User: The target is a bacterial rhodanese-related sulfurtransferase.

Target sequence: MYLLAMVMKQITVDIFEWLQNWYKKQCDGDWEHLYGIKIENIDNPGWSVSVDLIDTALTNRAFEKIQYDHGDDNWLICQVKDNKFEGAGDSDKLVEILSMFKQWVDNS

Starting antibody Fv: VH: EVQLVESGAEVKKPGSSVKVSCKASGGNLKFLDVSWVRQAPGQGLEWMGRIILHFDLARYAQKFQGRVTITADESTSTAYMELSSLRSEDTAVYYCARIRYLAGGSVLDYWGQGTTVTVSS VL: QSALTQPASVSGSLGQSVTISCTGTSSEFANLDFVSWYQQHPGKAPNLMIYDSNRASGVSNRFSGSKSGNTASLTISGLQAEDEADYYCSSWLPKTGAVFGGGTKLTVL

Predicted complex (target, then binder):
């Protein structure tokens, strides 16, 4: 049980480390001065995640829009529009949005 | 301060559709969300649905599911409500109103002037 | 019938106080955790007056809201002629949206 709990804890920390590494891979001397990642709270309340895709390997890559609305405390939208990955959801959705982005990046 | 201006009055025949617009201006519009509320003559207020303008993400009251479509054009800060298969009982004033999200609930704190829709043969 | 019940009408004399009730009649409203109040003059859009126990911006301190169990109340003290209007209570259901009471016509005598 303790060893399994330690392994489970290690897995849940990886999403932010993954995001950091993805960002580093985009840094080429130019991209990081024009583009980036924006994570902010929204007034619904909730989270908004915007990732610039221009001049990345993800430019023009298809993303199947994901959306649902099961009330103010359970909603999500993830889409690619205007060369941006855009995710938003209620206050519990930040990790899910980032995981949707990671899954999309990893499934080339 | 946010202002909401609705489109003009409409006269429609049964079985047709109507599309009412609600243009927002002033204030901080970045995350403006709008509800639609109607009021038949001499009757109370009836919530129809809401939209998150930026994401074009709508939710509908069960009564109107399948007949109402709420959309947005974020470039013009305008919401739209389209009601199809109109009947005489759809004669009402149609309001748009801004949603203010609070702990424990939400309120409609700024209202448009209302759009009168009359359905008659 | 509305899930939020209000009296059809109430009346009061100039300078007096009046209370308008709003009662939840379904399991969803067995406790009214959040209630707002709207004032509507004839031919005009509704106007937010009270949200929970707070007054909206610019609303006179003659207006106050309270709640207990399945009932919320709007109290208007020092009645004035311009208080004559329709009053709606409302609550917000997270999975649905706004629910309005049937409305109360206030007559100032």
């Amino acid at each position: 049980m303790y060893l399994l709990a330690m392994v489970m804890k290690q897995i849940t920390v990886d999403i932010f480390e993954w995001l950091q590494n993805w960002y580093k891979k985009q840094c080429d001397g130019d991209w990081e001065h024009l583009y980036g990642i924006k994570i902010e709270n929204i007034d619904n309340p909730g989270w908004s995640v915007s990732v610039d895709l221009i001049d990345t390997a993800l430019t023009n890559r298809a993303f199947e829009k994901i959306q649902y609305d099961h009330g103010d405390d359970n909603w999500l939208i993830c889409q690619v529009k205007d060369n941006k990955f855009e995710g938003a959801g209620d206050s519990d959705k930040l990790v899910e949005i980032l995981s949707m982005f990671k899954q999309w990046v990893d499934n080339s | 301060e946010v202002q909401l201006v609705e489109s003009g009055a409409e006269v429609k025949k049964p079985g047709s559709s109507v599309k009412v617009s609600c243009k927002a201006s002033g204030g901080n519009l970045k995350f403006l969300d709008v509800s639609w509320v109607r009021q038949a003559p001499g009757q109370g207020l009836e919530w129809m649905g809401r939209i998150i303008l930026h994401f074009d993400l709508a939710r509908y009251a069960q009564k109107f599911q399948g007949r109402v479509t709420i959309t947005a054009d974020e470039s013009t800060s305008t919401a739209y409500m389209e009601l199809s298969s109109l009947r005489s009982e759809d004669t009402a004033v149609y309001y748009c109103a801004r949603i203010r999200y609070l702990a424990g609930g939400s309120v409609l704190d700024y209202w448009g002037q209302g759009t009168t829709v009359t359905v008659s043969s | 019938q509305s899930a939020l019940t209000q009296p059809a009408s109430v009346s009061g004399s100039l300078g007096q106080s009046v209370t308008i009730s709003c009662t939840g009649t379904s399991s969803e409203f067995a406790n009214l955790d959040f209630v707002s109040w709207y004032q509507q003059h004839p031919g005009k859009a509704p106007n937010l007056m009270i949200y929970d126990s707070n007054r909206a911006s610019g609303v006179s301190n003659r207006f106050s809201g309270s709640k207990s169990g399945n009932t919320a109340s709007l109290t208007i003290s020092g009645l004035q002629a311009e208080d004559e209007a329709d009053y709606y209570c409302s609550s917000w259901l997270p999975k649905t949206g706004a629910v309005f009471g049937g409305g109360t016509k206030l007559t100032v005598l």

Expert: Every structure and effect on binding here is a model's prediction, plausible but unmeasured.

User: I number each chain sequentially, marking heavy residues H:, light residues L: and leaving target residues unprefixed. How does H:R50→N/H:R59→K fare?

Expert: Both CDR-H2 arginines form salt bridges with D69, and H:R59 also pairs with D72 and touches G71. The candidate ranks lower than the start, which remains the baseline. No reliable pose emerges. Losing arginine beside these acids may hurt, but the mutations cannot be judged separately.

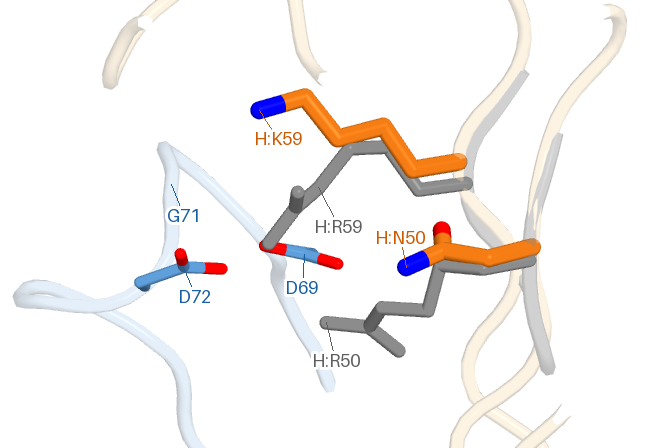
H:R50→N/H:R59→K is overlaid on the earlier pose near D69, G71 and D72, with old side chains gray, new ones orange and target residues blue. In every panel, a dashed line is a polar contact in that particular model; the text counts only contacts that most of the models share.

User: What about H:L57→F?

Expert: This CDR-H2 leucine rests against Q67 and W75. Phenylalanine ranks far higher and enters the baseline. It keeps both contacts and adds D69 and I77, so the broad ring probably covers this strand surface more fully.

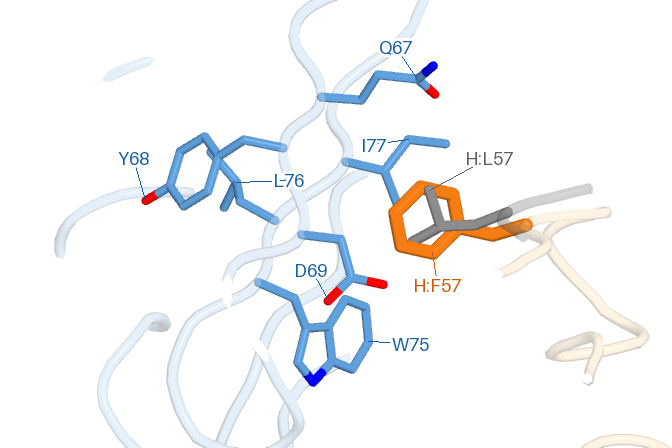
H:L57→F is shown with Q67, D69, W75 and I77.

User: And H:S106→Y?

Expert: The serine, in CDR-H3, makes no consistent target contact. This candidate ranks far higher and becomes the baseline. Tyrosine lies against N44 and D72, apparently spanning two target loops beyond serine's reach. Elsewhere, H:R50 switches from D69 to D72, and H:H54 gains a hydrogen bond to E86.

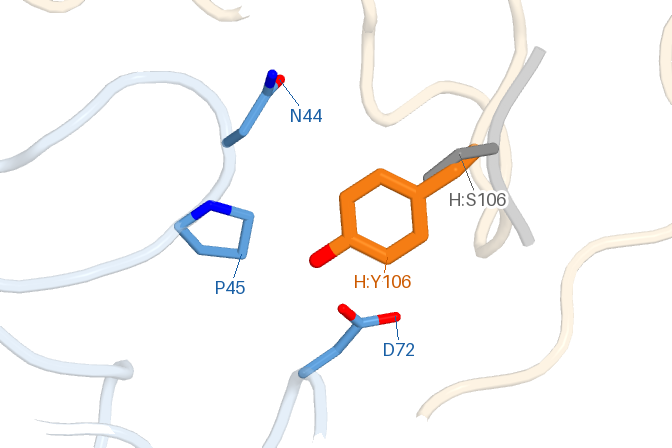
H:S106→Y appears beside N44, P45 and D72.

User: What does H:I52→L/H:F57→L do?

Expert: In CDR-H2, H:I52 touches W75, while H:F57 covers Q67, D69, W75 and I77. The pair ranks far lower and is dropped. H:L52 still meets W75, but H:L57 loses D69 and I77. Given the earlier comparison at H:57, the missing ring is the likelier cause.

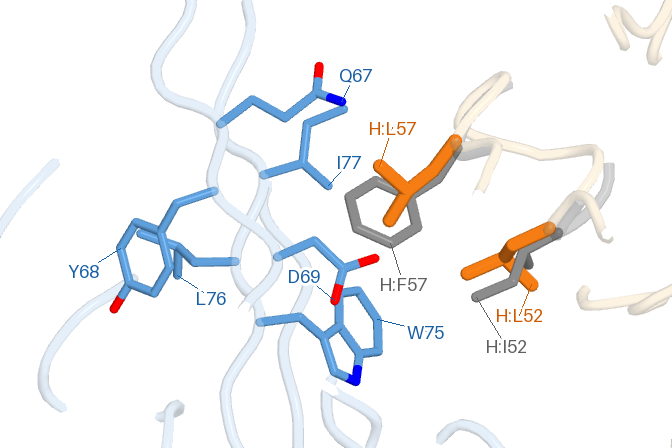
H:I52→L/H:F57→L is drawn with Q67, D69, W75 and I77.

User: How about H:R100→N?

Expert: This CDR-H3 arginine forms a salt bridge with D43. Asparagine ranks lower, so arginine stays. The shorter, neutral residue has no lasting contact, and the backbone hydrogen bonds of H:I99 and H:Y101 to N44 disappear. The bridge may help position the loop.

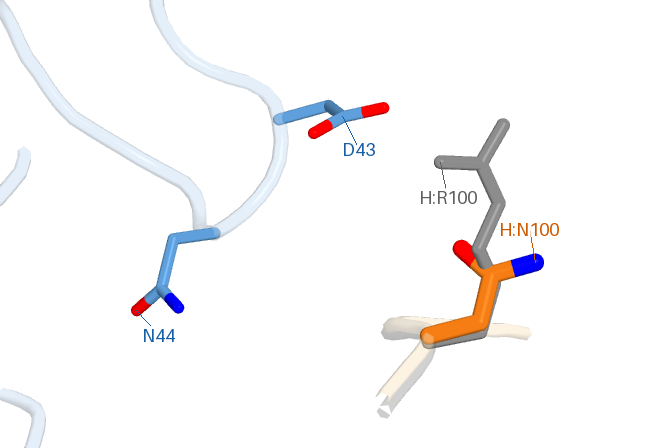
H:R100→N is shown near D43 and N44.

User: And H:F31→Y/H:I52→V?

Expert: H:F31, in CDR-H1, sits against E40, I42 and S48, and H:I52 meets W75. The result ranks lower and is set aside. Tyrosine keeps the packing and adds hydrogen bonds to E40 and S48, while valine loses W75. Valine may be too short, or burying the hydroxyl may be costly.

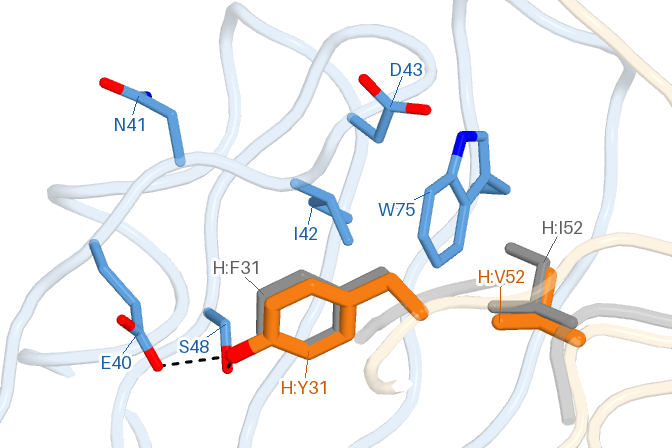
H:F31→Y/H:I52→V appears with E40, I42, S48 and W75.

User: What happens with H:F57→A?

Expert: The ring spans Q67, D69, W75 and I77. Without it the design ranks far lower, so phenylalanine remains. Alanine only grazes Q67, again suggesting that this patch needs a large side chain.

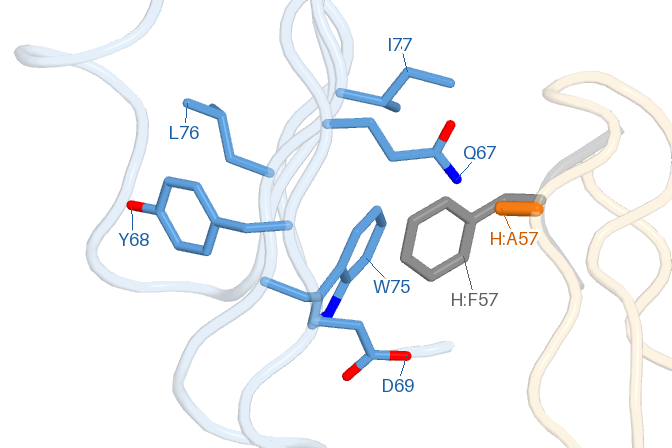
H:F57→A is drawn beside Q67, D69, W75 and I77.

User: What about L:L93→H?

Expert: This CDR-L3 leucine only brushes D72. The ranking is essentially unchanged, and the baseline stands. Histidine makes equally marginal contact, which probably explains the indifference.

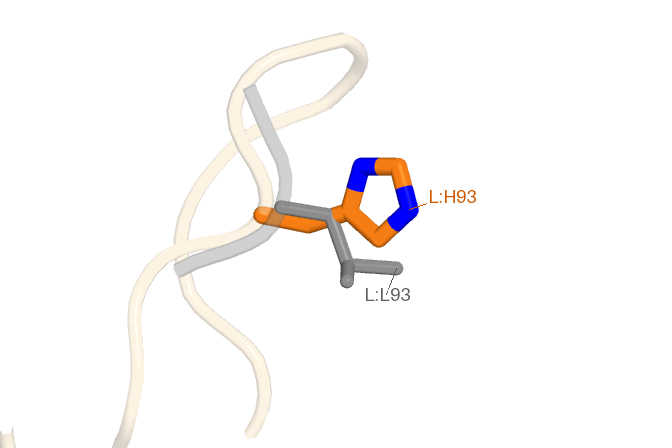
L:L93→H is shown with no target residue near enough to draw.

User: And L:P94→N?

Expert: The CDR-L3 proline shares a backbone-to-backbone hydrogen bond with D72. Asparagine ranks about level and is not adopted. It keeps that bond, touches G71 and hydrogen bonds to D73. These added contacts bring no evident benefit, perhaps because they merely replace interactions with water.

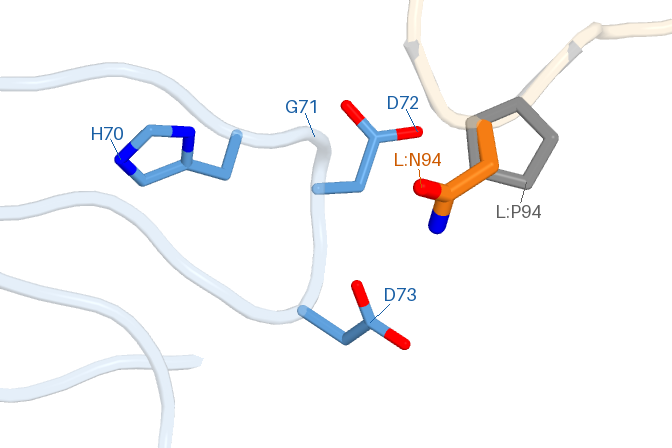
L:P94→N appears with G71, D72 and D73.

User: How does H:Y106→I/L:K95→A do?

Expert: H:Y106 lies against N44 and D72, and L:K95, in CDR-L3, against the target's H70. Together the mutations rank far lower and are discarded. Isoleucine scarcely reaches N44 or D72, and alanine only skims G71. Lost reach is a plausible cause, though neither mutation is isolated.

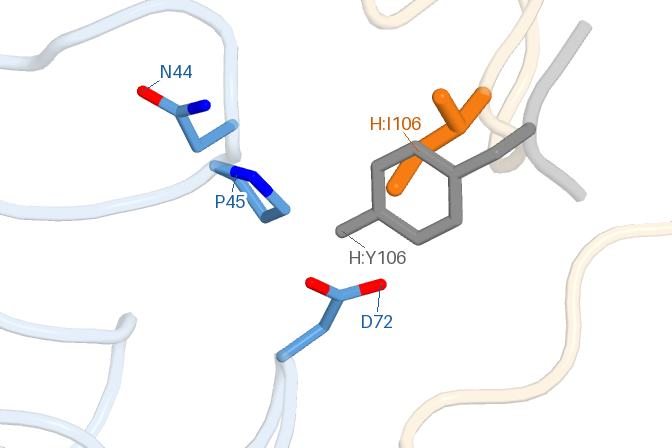
H:Y106→I is shown with N44, P45 and D72.

User: What about H:F55→R/L:P94→Y?

Expert: H:F55, in CDR-H2, nestles against I42, I77 and A88, while L:P94 bonds to the D72 backbone. This candidate ranks far lower, leaving the baseline intact. Its pose is too uncertain to assign contacts. A charge would probably suit that nonpolar patch poorly, but the tyrosine could also contribute.

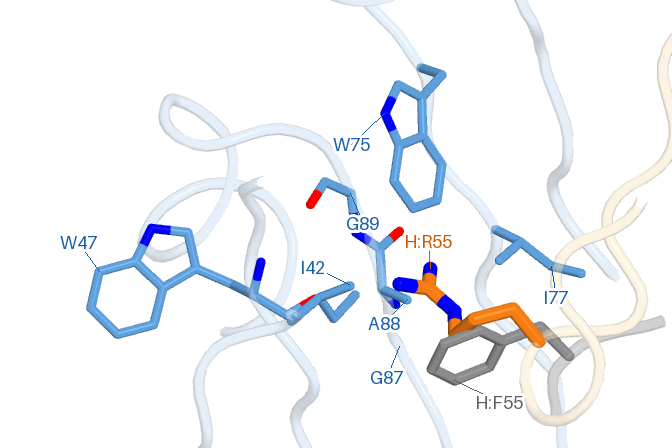
H:F55→R is overlaid on the earlier pose near I42, I77 and A88.

User: And H:D33→N?

Expert: This CDR-H1 aspartate hydrogen bonds to N44. The amide ranks lower and is not kept. It hardly contacts N44, and H:I99 also loses its backbone bond there. Asparagine seems to give up a polar interaction without supplying packing in return.

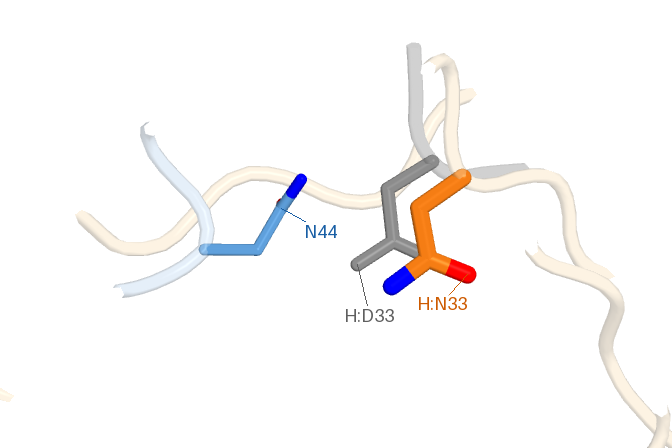
H:D33→N is drawn beside N44.

User: What does H:D33→F/L:P94→S do?

Expert: The old residues hydrogen bond to N44 and the D72 backbone, respectively. The pair ranks higher, and both join the baseline. Phenylalanine lies across I42, D43 and N44, while serine keeps the backbone bond and adds a hydrogen bond to the D72 backbone. Ring packing may more than repay the lost aspartate bond, but either mutation could supply the gain.

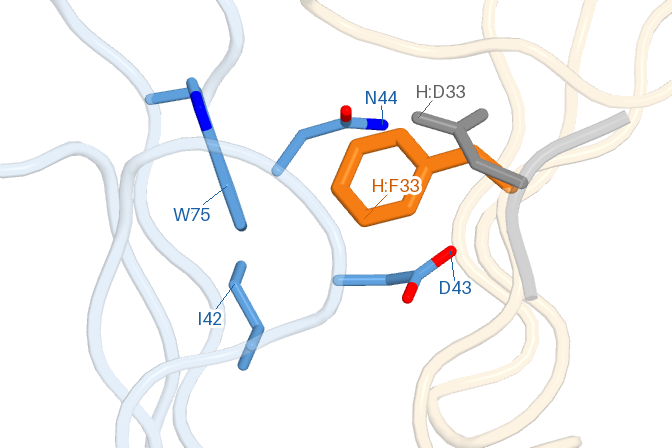
H:D33→F appears with I42, D43, N44 and W75.

User: How about H:Y106→R?

Expert: Tyrosine rests on N44 and D72. Arginine ranks about the same, so tyrosine stays. The new residue hydrogen bonds to N44 and forms a salt bridge with D72, while H:R100 loses its bridge to D43. Gains and losses may cancel, with either long side chain able to span the loops.

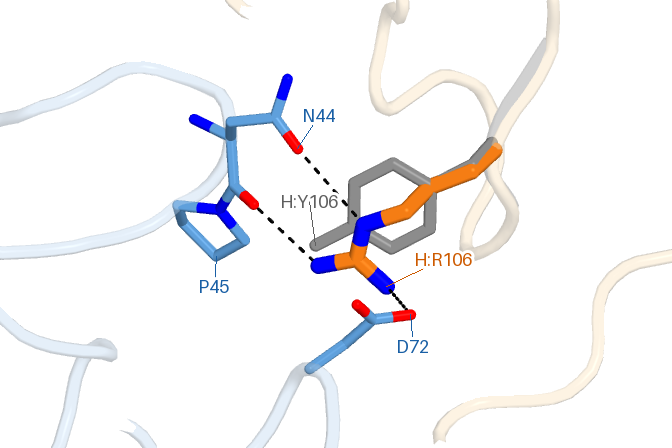
H:Y106→R is shown beside N44, P45 and D72.

User: And H:F55→L/L:W92→F?

Expert: H:F55 now touches I77 and A88, and L:W92, in CDR-L3, hydrogen bonds to D72. The combination ranks far lower and is dropped. Leucine contacts W75, I77 and A88, but L:F92 lacks tryptophan's ring NH and only grazes D72. That lost bond may matter, as may the missing ring at H:55.

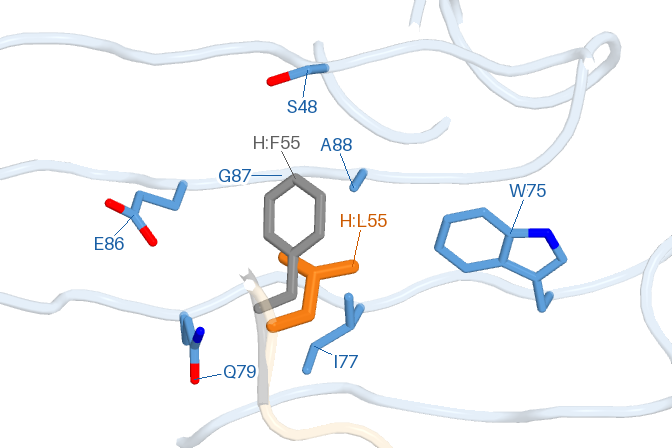
H:F55→L is drawn with W75, I77 and A88.

User: What happens with H:R59→N?

Expert: The arginine forms salt bridges with D69 and D72. With asparagine the design ranks lower, so the baseline holds. It touches and hydrogen bonds to D69 alone, probably a poor substitute for a positive charge reaching both acids.

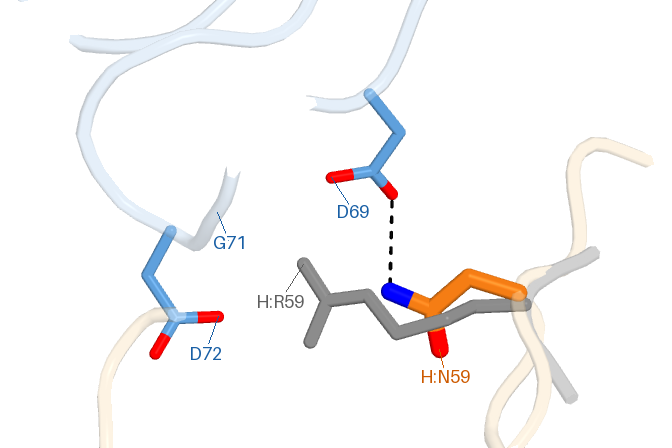
H:R59→N appears near D69, G71 and D72.

User: And H:I99→R?

Expert: This CDR-H3 residue bonds to N44 through its backbone. The ranking hardly moves, and isoleucine is retained. Arginine hydrogen bonds to N44 and pairs with D72, but H:Y106 loses its packing against N44 and H:Y101 its backbone bond there, suggesting an even trade.

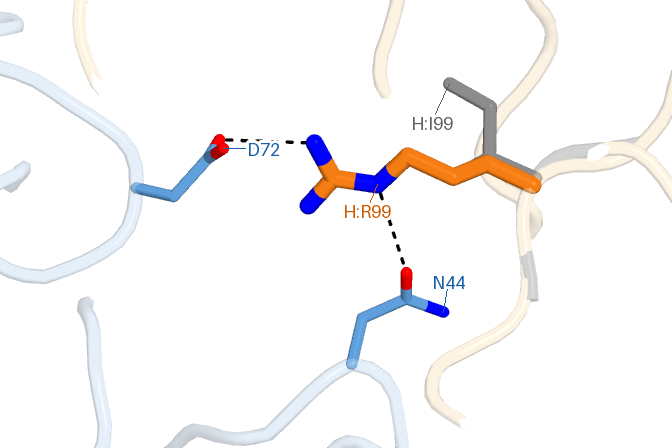
H:I99→R is shown with N44 and D72.

User: Which design is best overall, and what does this target want?

Expert: The best carries H:D33→F/H:L57→F/H:S106→Y/L:P94→S and ranks far higher than the start, with a confidently predicted interface.

Its sequence: VH: EVQLVESGAEVKKPGSSVKVSCKASGGNLKFLFVSWVRQAPGQGLEWMGRIILHFDFARYAQKFQGRVTITADESTSTAYMELSSLRSEDTAVYYCARIRYLAGGYVLDYWGQGTTVTVSS VL: QSALTQPASVSGSLGQSVTISCTGTSSEFANLDFVSWYQQHPGKAPNLMIYDSNRASGVSNRFSGSKSGNTASLTISGLQAEDEADYYCSSWLSKTGAVFGGGTKLTVL

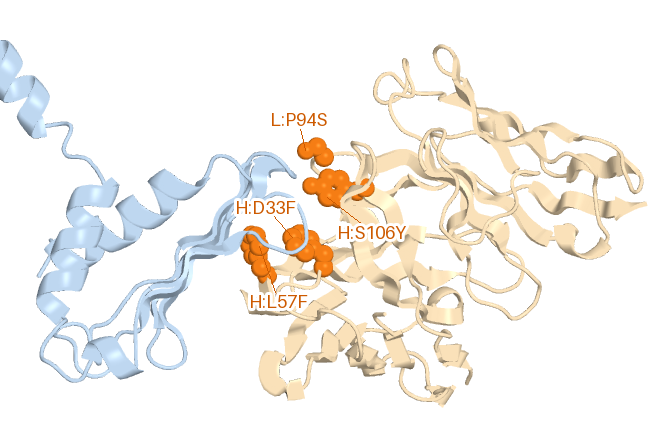
The final complex shows the target in pale blue and the binder in pale orange, with side chains that differ from the start as orange spheres.

The predictions most clearly favor phenylalanine at H:57, over Q67, W75 and I77, and a long side chain at H:106, tyrosine or arginine, reaching N44 and D72. They also favor arginine at H:59 for D69 and D72, and at H:100 for D43.

Paired mutations give less certain support to phenylalanine at H:31, H:33 and H:55, isoleucine at H:52, arginine at H:50, tryptophan at L:92 and serine at L:94. Positions L:93, L:94 and H:99 tolerate some change, though extra polar contacts alone need not improve predicted binding.

The predictions argue against shrinking H:57 or H:106, neutralizing the arginines that face the acidic loops, placing asparagine at H:33 and, more tentatively, putting a charge against I77 and A88.